# Fitting a nanobody to a DUF551 domain-containing protein

How can a binder cover aromatic and aliphatic side chains while also accommodating a proline-rich stretch and exposed backbone? This site on a DUF551 domain-containing protein poses that problem to a nanobody.

Target sequence: MQWTSVKFQLPQPTKQVSWYIVNTDKGVGFAEFNPLTGFSNIVIIDNSQYFNLEITHWMPLPPPPSSN

Starting nanobody: QVQLVESGGGLVQAGGSLRLSCAASGFTYNELMGRWYRQAPGKEREWVAAILVILGYAYYADSVKGRFTISRDNAKNTVYLQMNSLKPEDTAVYYCNVLTLGEDGTLYDYWGQGTQVTVSA

Structure prediction before any mutation:
């Protein structure tokens, strides 16, 4: 899997709400992305809340394992 | 429902080692991250370590770097914390946490009941 810089490309989700792995200036985590409003609902590995988080890179989440 | 069961805690002398396990019972779909927290008496719960399930990347609090190792056995759906060079300051109840992404697009945290680790001087 490869990081994508937000300076080169933002996520292009096929759903209205999609989650991504994100790299931030405060650590790695997960965030939702909406093309109109950007990244939101950010969860960082230590579960701390940070003001003024900067997301620098993202990766798609792979699909969940099948329950079948 | 997913349930997490921690094990491997106990009493150990300073400098010793313990290995904690966190086994998920039930079905866990799209597990994103496994984490360990600890809470000493009279203190707030603090984060200890995390592993990103998909990437295998591990992250640690400064107080445990170089002494603790988080890992995961994907086949057994079990997260481990190897604790070496234990200090009395590591005495706490250790909690396992798993972050999942549900099919509804919501993140869910699951917590274990905790396992006591006591490190004597």
């Amino acid at each position: 899997m490869q990081w994508t810089s937000v300076k080169f490309q933002l996520p292009q989700p096929t759903k209205q709400v999609s989650w991504y792995i994100v790299n931030t200036d405060k650590g790695v985590g997960f965030a939702e992305f909406n093309p109109l409003t950007g990244f939101s609902n950010i969860v960082i590995i230590d579960n701390s809340q940070y003001f003024n988080l900067e997301i620098t890179h993202w990766m798609p989440l792979p699909p969940p394992p099948s329950s079948n | 429902q997913v349930q997490l069961v921690e094990s491997g805690g106990g009493l150990v002398q300073a400098g010793g080692s313990l290995r904690l396990s966190c086994a998920a019972s039930g079905f866990t779909y799209n597990e994103l991250m496994g984490r360990w927290y600890r809470q000493a008496p009279g203190k707030e719960r603090e984060w200890v370590a995390a592993i990103l399930v998909i990437l295998g990347y591990a992250y640690y609090a400064d107080s445990v770097k170089g002494r603790f190792t988080i890992s995961r056995d994907n086949a057994k759906n079990t997260v481990y914390l190897q604790m070496n060079s234990l200090k009395p300051e590591d005495t706490a109840v250790y909690y396992c946490n798993v972050l999942t992404l549900g099919e509804d697009g919501t993140l869910y945290d699951y917590w274990g009941q905790g396992t006591q680790v006591t490190v004597s001087a």

All structures and outcomes here are computed by a model, not measured. Each design modifies the reference, the best design so far. Numbering runs sequentially along each chain, and residues belong to the binder unless labelled as the target's.

## 1. What does Met33Pro + Ile54Leu + Leu101Tyr do?

Prediction: The design scores far below the starting nanobody, which remains the reference. Originally, Met33 touches target Phe30 and Ile45, Ile54 meets target Pro62, and Leu101 meets target Trp19. The variant cannot be placed reliably. Proline may distort CDR1, but its effect is not isolated.

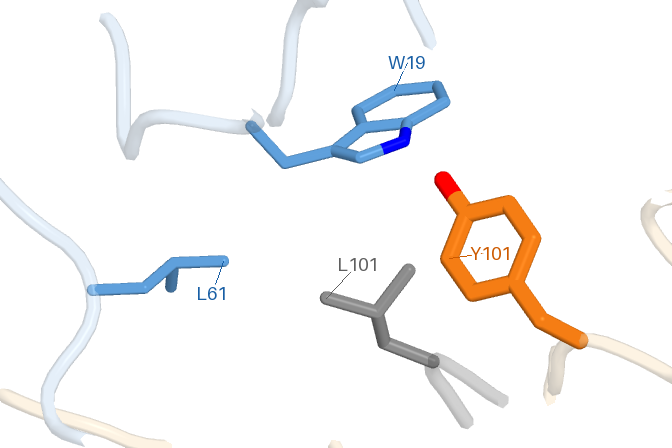
Leu101Tyr laid onto the reference pose, with the old side chain gray, the new one orange, and target Trp19 and Leu61 blue. Dashes in these pictures mark polar contacts in a single prediction; the text goes by what most predictions agree on, which may be fewer bonds.

## 2. How does Leu55Tyr + Tyr59Val + Leu107Glu fare?

Prediction: Modelled affinity falls sharply. The replaced residues all cover nonpolar surface: Leu55 on target Ile21 and Met59, Tyr59 on target Val28 and Ile45, and Leu107 on target Trp19 and Val43. No dependable pose emerges, though altered size and added charge could spoil this packing.

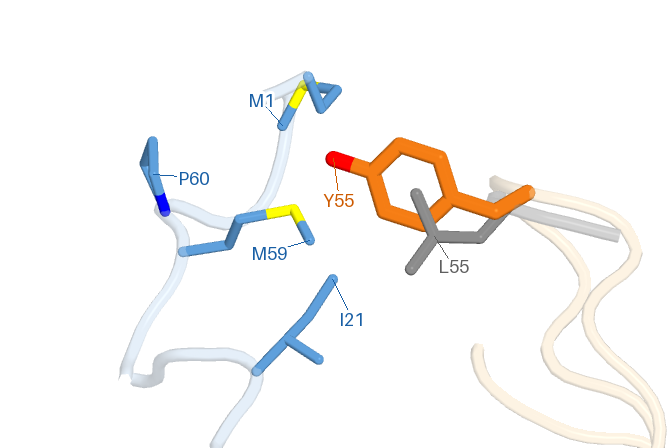
Leu55Tyr overlaid on the reference pose, near target Ile21 and Met59.

## 3. What follows from Tyr29Trp + Leu55Glu + Gly105Val?

Prediction: The design is less likely to bind, by the model, and its placement is uncertain. Glutamate may be costly in Leu55's hydrophobic setting, while valine could strain the backbone where Gly105 hydrogen-bonds to target Trp19. The original Tyr29 only grazes target Ser67.

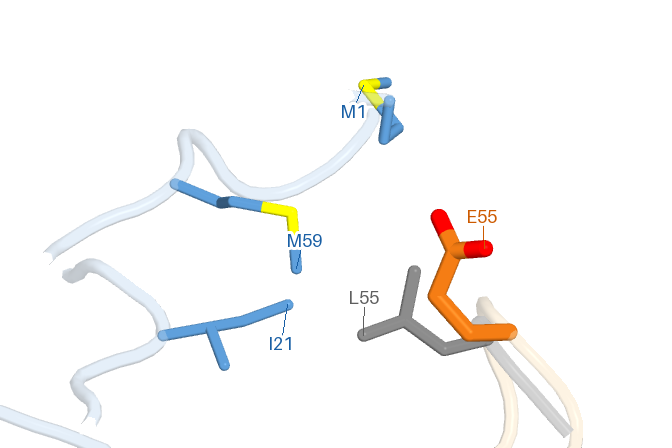
Leu55Glu beside target Met1, Ile21 and Met59.

## 4. How does Asn30Met + Leu101Tyr compare?

Prediction: It scores about level with the reference and is not kept. Position 30 trades target Pro64 for target Pro62 and Pro65. Tyr101 retains target Trp19 and adds target Leu61 and Pro64, but Leu107 loses target Val43. Broader contact brings no evident gain here.

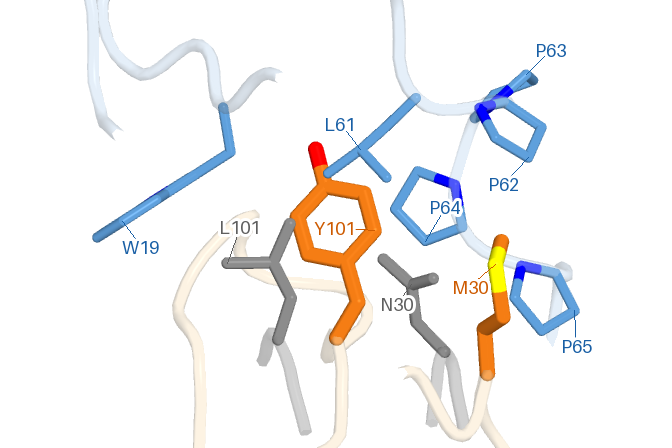
Asn30Met + Leu101Tyr with target Trp19 and Leu61 through Pro65.

## 5. What happens with Asn30Ser + Ile54Thr + Leu55Asn?

Prediction: The design underperforms badly in silico and has no trustworthy pose. In the reference, Asn30 meets target Pro64, while Ile54 and Leu55 cover target Pro62, Ile21 and Met59. Polar CDR2 replacements would plausibly shed water there without finding good hydrogen-bond partners.

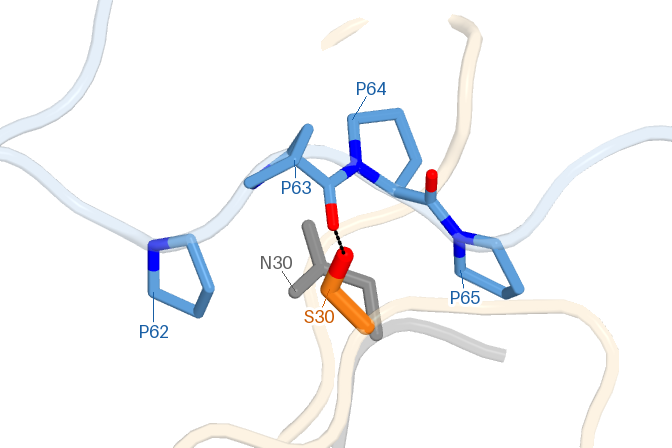
Asn30Ser beside target Pro62 through Pro65.

## 6. What does Tyr29Trp + Leu32Ile + Leu99Phe do?

Prediction: Computed affinity falls. Leu32 and Leu99 both rest against target Phe30 in the reference, and Leu32 also reaches target Leu61. Different branching or extra bulk might fit poorly around that ring, but the variant's pose is too uncertain to tell.

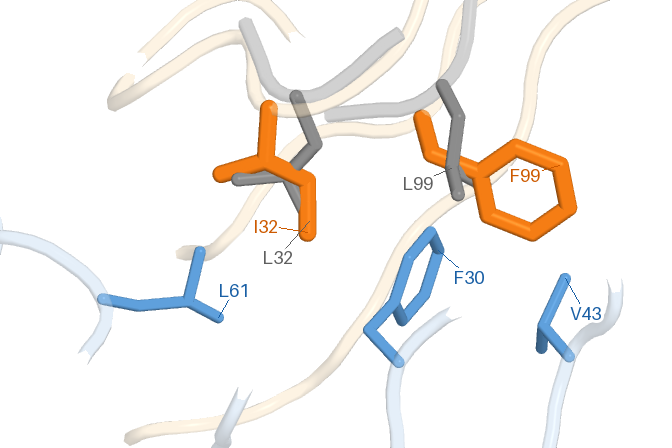
Leu32Ile + Leu99Phe around target Phe30, Val43 and Leu61.

## 7. How does Asn30Met + Leu52Ile + Gly105Asn fare?

Prediction: It scores above the starting nanobody and becomes the reference. Met30 contacts target Pro62 in place of Pro64, and Ile52 preserves packing against target Val28 and Phe30. Asn105 keeps the backbone hydrogen bond to target Trp19 and adds a bond to target Ser18. Its amide, which glycine lacks, may help, though the three substitutions share the credit.

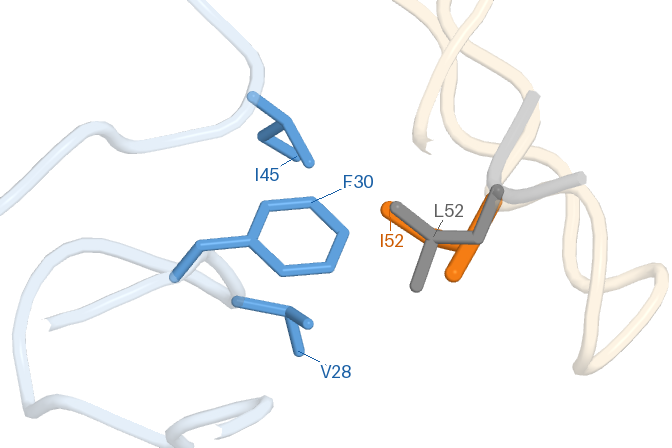
Leu52Ile among target Val28, Phe30 and Ile45.

## 8. What follows from Tyr29Ile + Arg35Val + Ile54Val?

Prediction: The design is expected to bind worse. Position 29 loses target Pro65, and Val54 keeps target Ile21 and Pro62 but misses target Met1. Arg35 hydrogen-bonds to the backbone of target Ile44 and touches target Asn47, whereas valine merely brushes target Ile45. The shorter side chains probably lack the necessary reach.

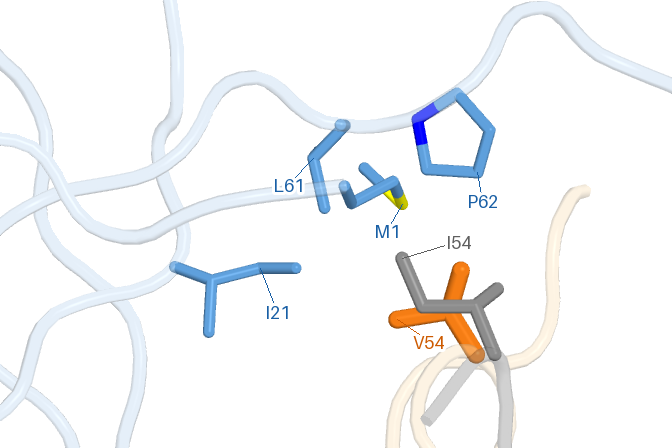
Ile54Val near target Met1, Ile21 and Pro62.

## 9. What happens with Leu101Tyr + Gly102Leu?

Prediction: Modelled affinity rises sharply, making this the new reference. Leu101 contacts only target Trp19, while tyrosine also spans target Leu61, Pro63 and Pro64. Leu102 just skims target Pro64. Elsewhere, Met33, Arg35 and Tyr57 gain packing against target Ile44, Ile45 and Val28, respectively. Aromatic rings suit proline surfaces, but design 4 also contains Tyr101 and shows no gain, so the benefit may depend on Leu102 or the inherited substitutions.

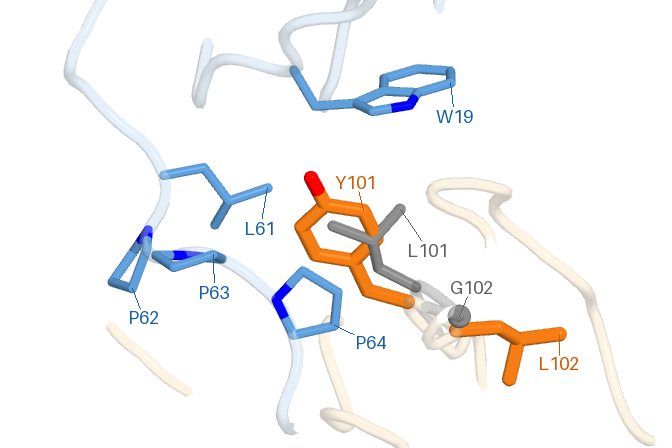
Leu101Tyr + Gly102Leu with target Trp19 and Leu61 through Pro64.

## 10. How does Glu103His + Asp109Asn compare?

Prediction: It scores below the reference. Glu103 lies against target Ser66 and hydrogen-bonds to target Ser67, while histidine makes only glancing contacts nearby. Position 109 loses its faint touch on target Asn47. The missing hydrogen bonds could explain the decline, although both substitutions also remove negative charge.

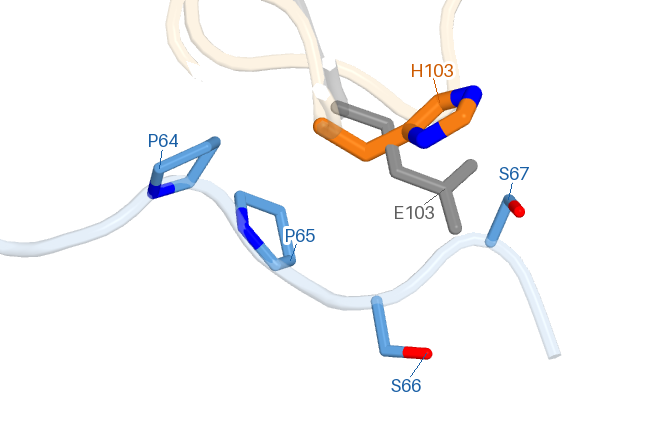
Glu103His beside target Pro64 through Ser67.

## 11. What does Leu55Phe + Tyr101Phe do?

Prediction: By the model, binding becomes much less likely. Position 55 keeps target Met59 but exchanges target Trp3 for Ile21. Phe101 holds only target Trp19, giving up target Leu61, Pro63 and Pro64, and several CDR1 contacts disappear. Either the missing hydroxyl or the bulkier Phe55 could shift the fit.

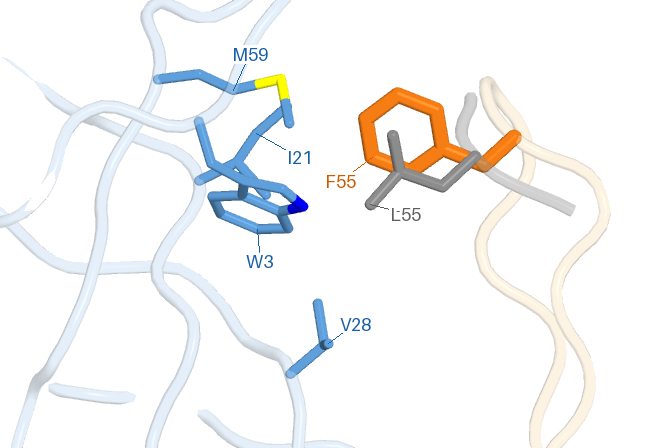
Leu55Phe among target Trp3, Ile21, Val28 and Met59.

## 12. How does Leu32Ile + Leu99Ile fare?

Prediction: Computed affinity drops steeply. Ile32 still meets target Phe30 and Leu61, but Ile99 loses leucine's hold on target Phe30 and Val43. Isoleucine branches closer to the backbone with similar hydrophobicity, so shape is the likelier problem.

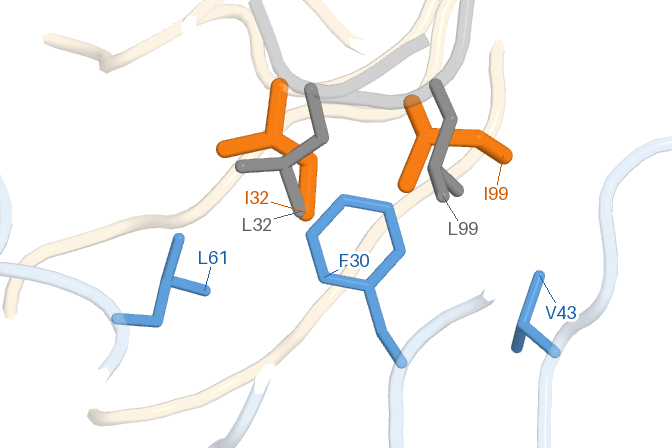
Leu32Ile + Leu99Ile around target Phe30, Val43 and Leu61.

## 13. What follows from Leu99Met + Asp109Phe?

Prediction: The design scores far below the reference. Met99 keeps target Phe30 but loses target Val43, which Phe109 now touches. Arg35 also loses its hydrogen bond to the backbone of target Ile44 and its packing against target Ile45. The added ring may disturb this edge of the interface.

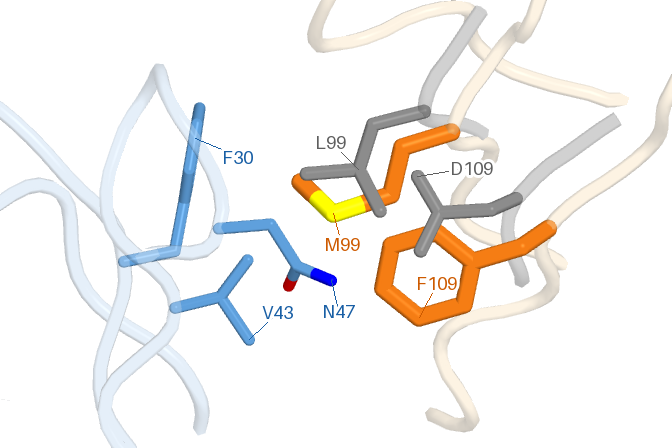
Leu99Met + Asp109Phe near target Phe30, Val43 and Asn47.

## 14. What happens with Leu102Ile + Glu103Leu?

Prediction: It underperforms heavily in silico. Neither new residue holds a steady contact. Leu102 has only a light touch on target Pro64 to lose, but Glu103 engages target Ser66 and Ser67. As in design 10, losing glutamate's hydrogen bonds is a plausible cause.

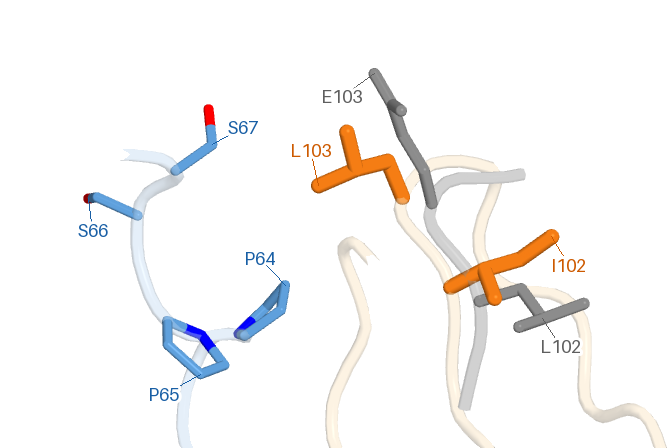
Leu102Ile + Glu103Leu beside target Pro64 through Ser67.

## 15. How does Tyr57Phe + Tyr101Phe + Asn105Phe compare?

Prediction: The design is expected to bind much worse. Phe57 leaves target Val28, and Phe101 again misses target Pro63 and Pro64. Phe105 forfeits asparagine's hydrogen bonds to target Trp19 and the backbone of target Val17. Each substitution removes a polar group that may help position its loop.

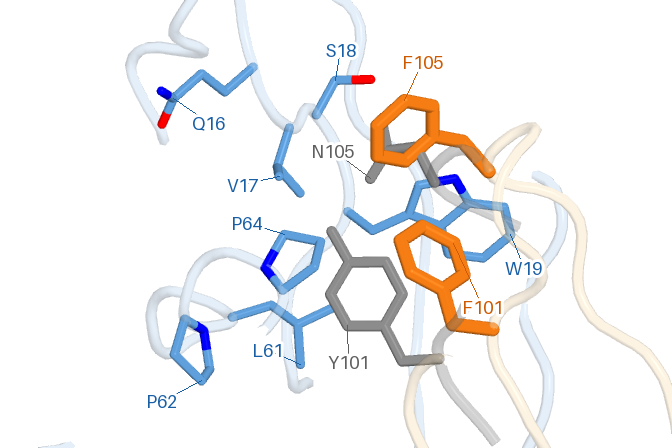
Tyr101Phe + Asn105Phe near target Val17, Trp19, Leu61 and Pro64.

## 16. What does Thr28Glu + Leu32Ile + Leu107Ser do?

Prediction: Modelled affinity falls a long way, with no reliable pose. In the reference, Thr28 meets target Ser66, Leu32 meets target Phe30 and Leu61, and Leu107 covers target Trp19. Serine might leave that tryptophan exposed, but the contacts cannot identify the cause.

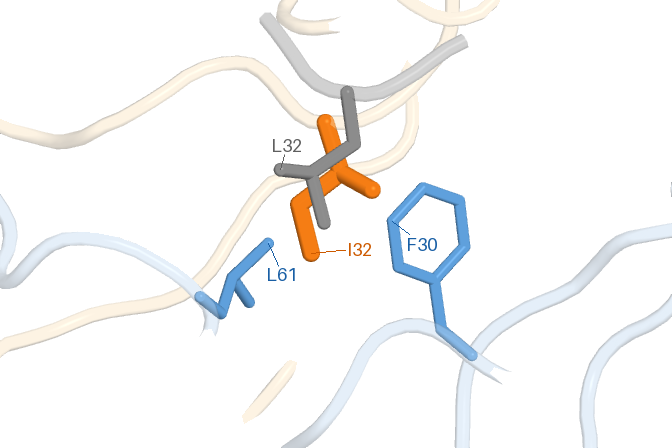
Leu32Ile beside target Phe30 and Leu61.

## The overall best design

Design 9 carries Asn30Met + Leu52Ile + Leu101Tyr + Gly102Leu + Gly105Asn. It is predicted to bind far better than the starting nanobody, with moderate confidence in its interface.

Its sequence: QVQLVESGGGLVQAGGSLRLSCAASGFTYMELMGRWYRQAPGKEREWVAAIIVILGYAYYADSVKGRFTISRDNAKNTVYLQMNSLKPEDTAVYYCNVLTYLEDNTLYDYWGQGTQVTVSA

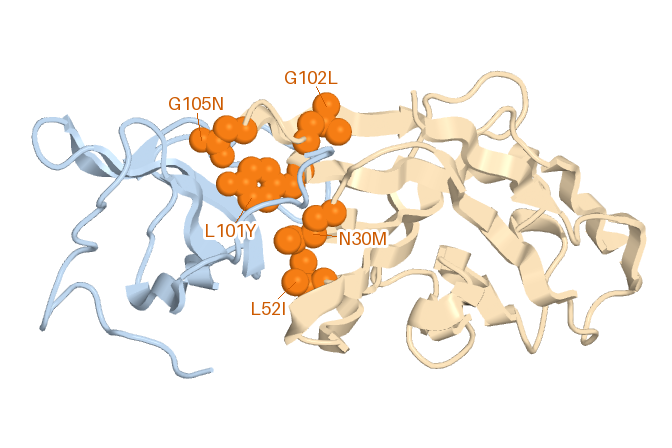
The final complex, with the target pale blue, the binder pale orange and the substituted side chains as orange spheres.

## What does this target want from a binder?

The predictions favor a closely fitted hydrophobic core: Leu32, Met33, Ile52 and Leu99 around target Phe30, aliphatic Ile54 and Leu55 against target Pro62 and Met59, and Leu107 on target Trp19. Tyr101, accompanied by Leu102, bridges that tryptophan and the target's prolines.

Around this core, they favor hydrogen-bonding residues. Arg35, Tyr37 and Trp47 engage the target backbone from Ile44 to Asp46, Tyr59 bonds to target Val28, Glu103 to target Ser67, and Asn105 to target Val17 and Trp19.

They disfavor designs with polar residues at 54, 55 or 107, aromatics at 55, reshaped side chains at 32 or 99, phenylalanine at 101, or replacements for Arg35 or Glu103. Because every design combines substitutions, each of these preferences remains an inference.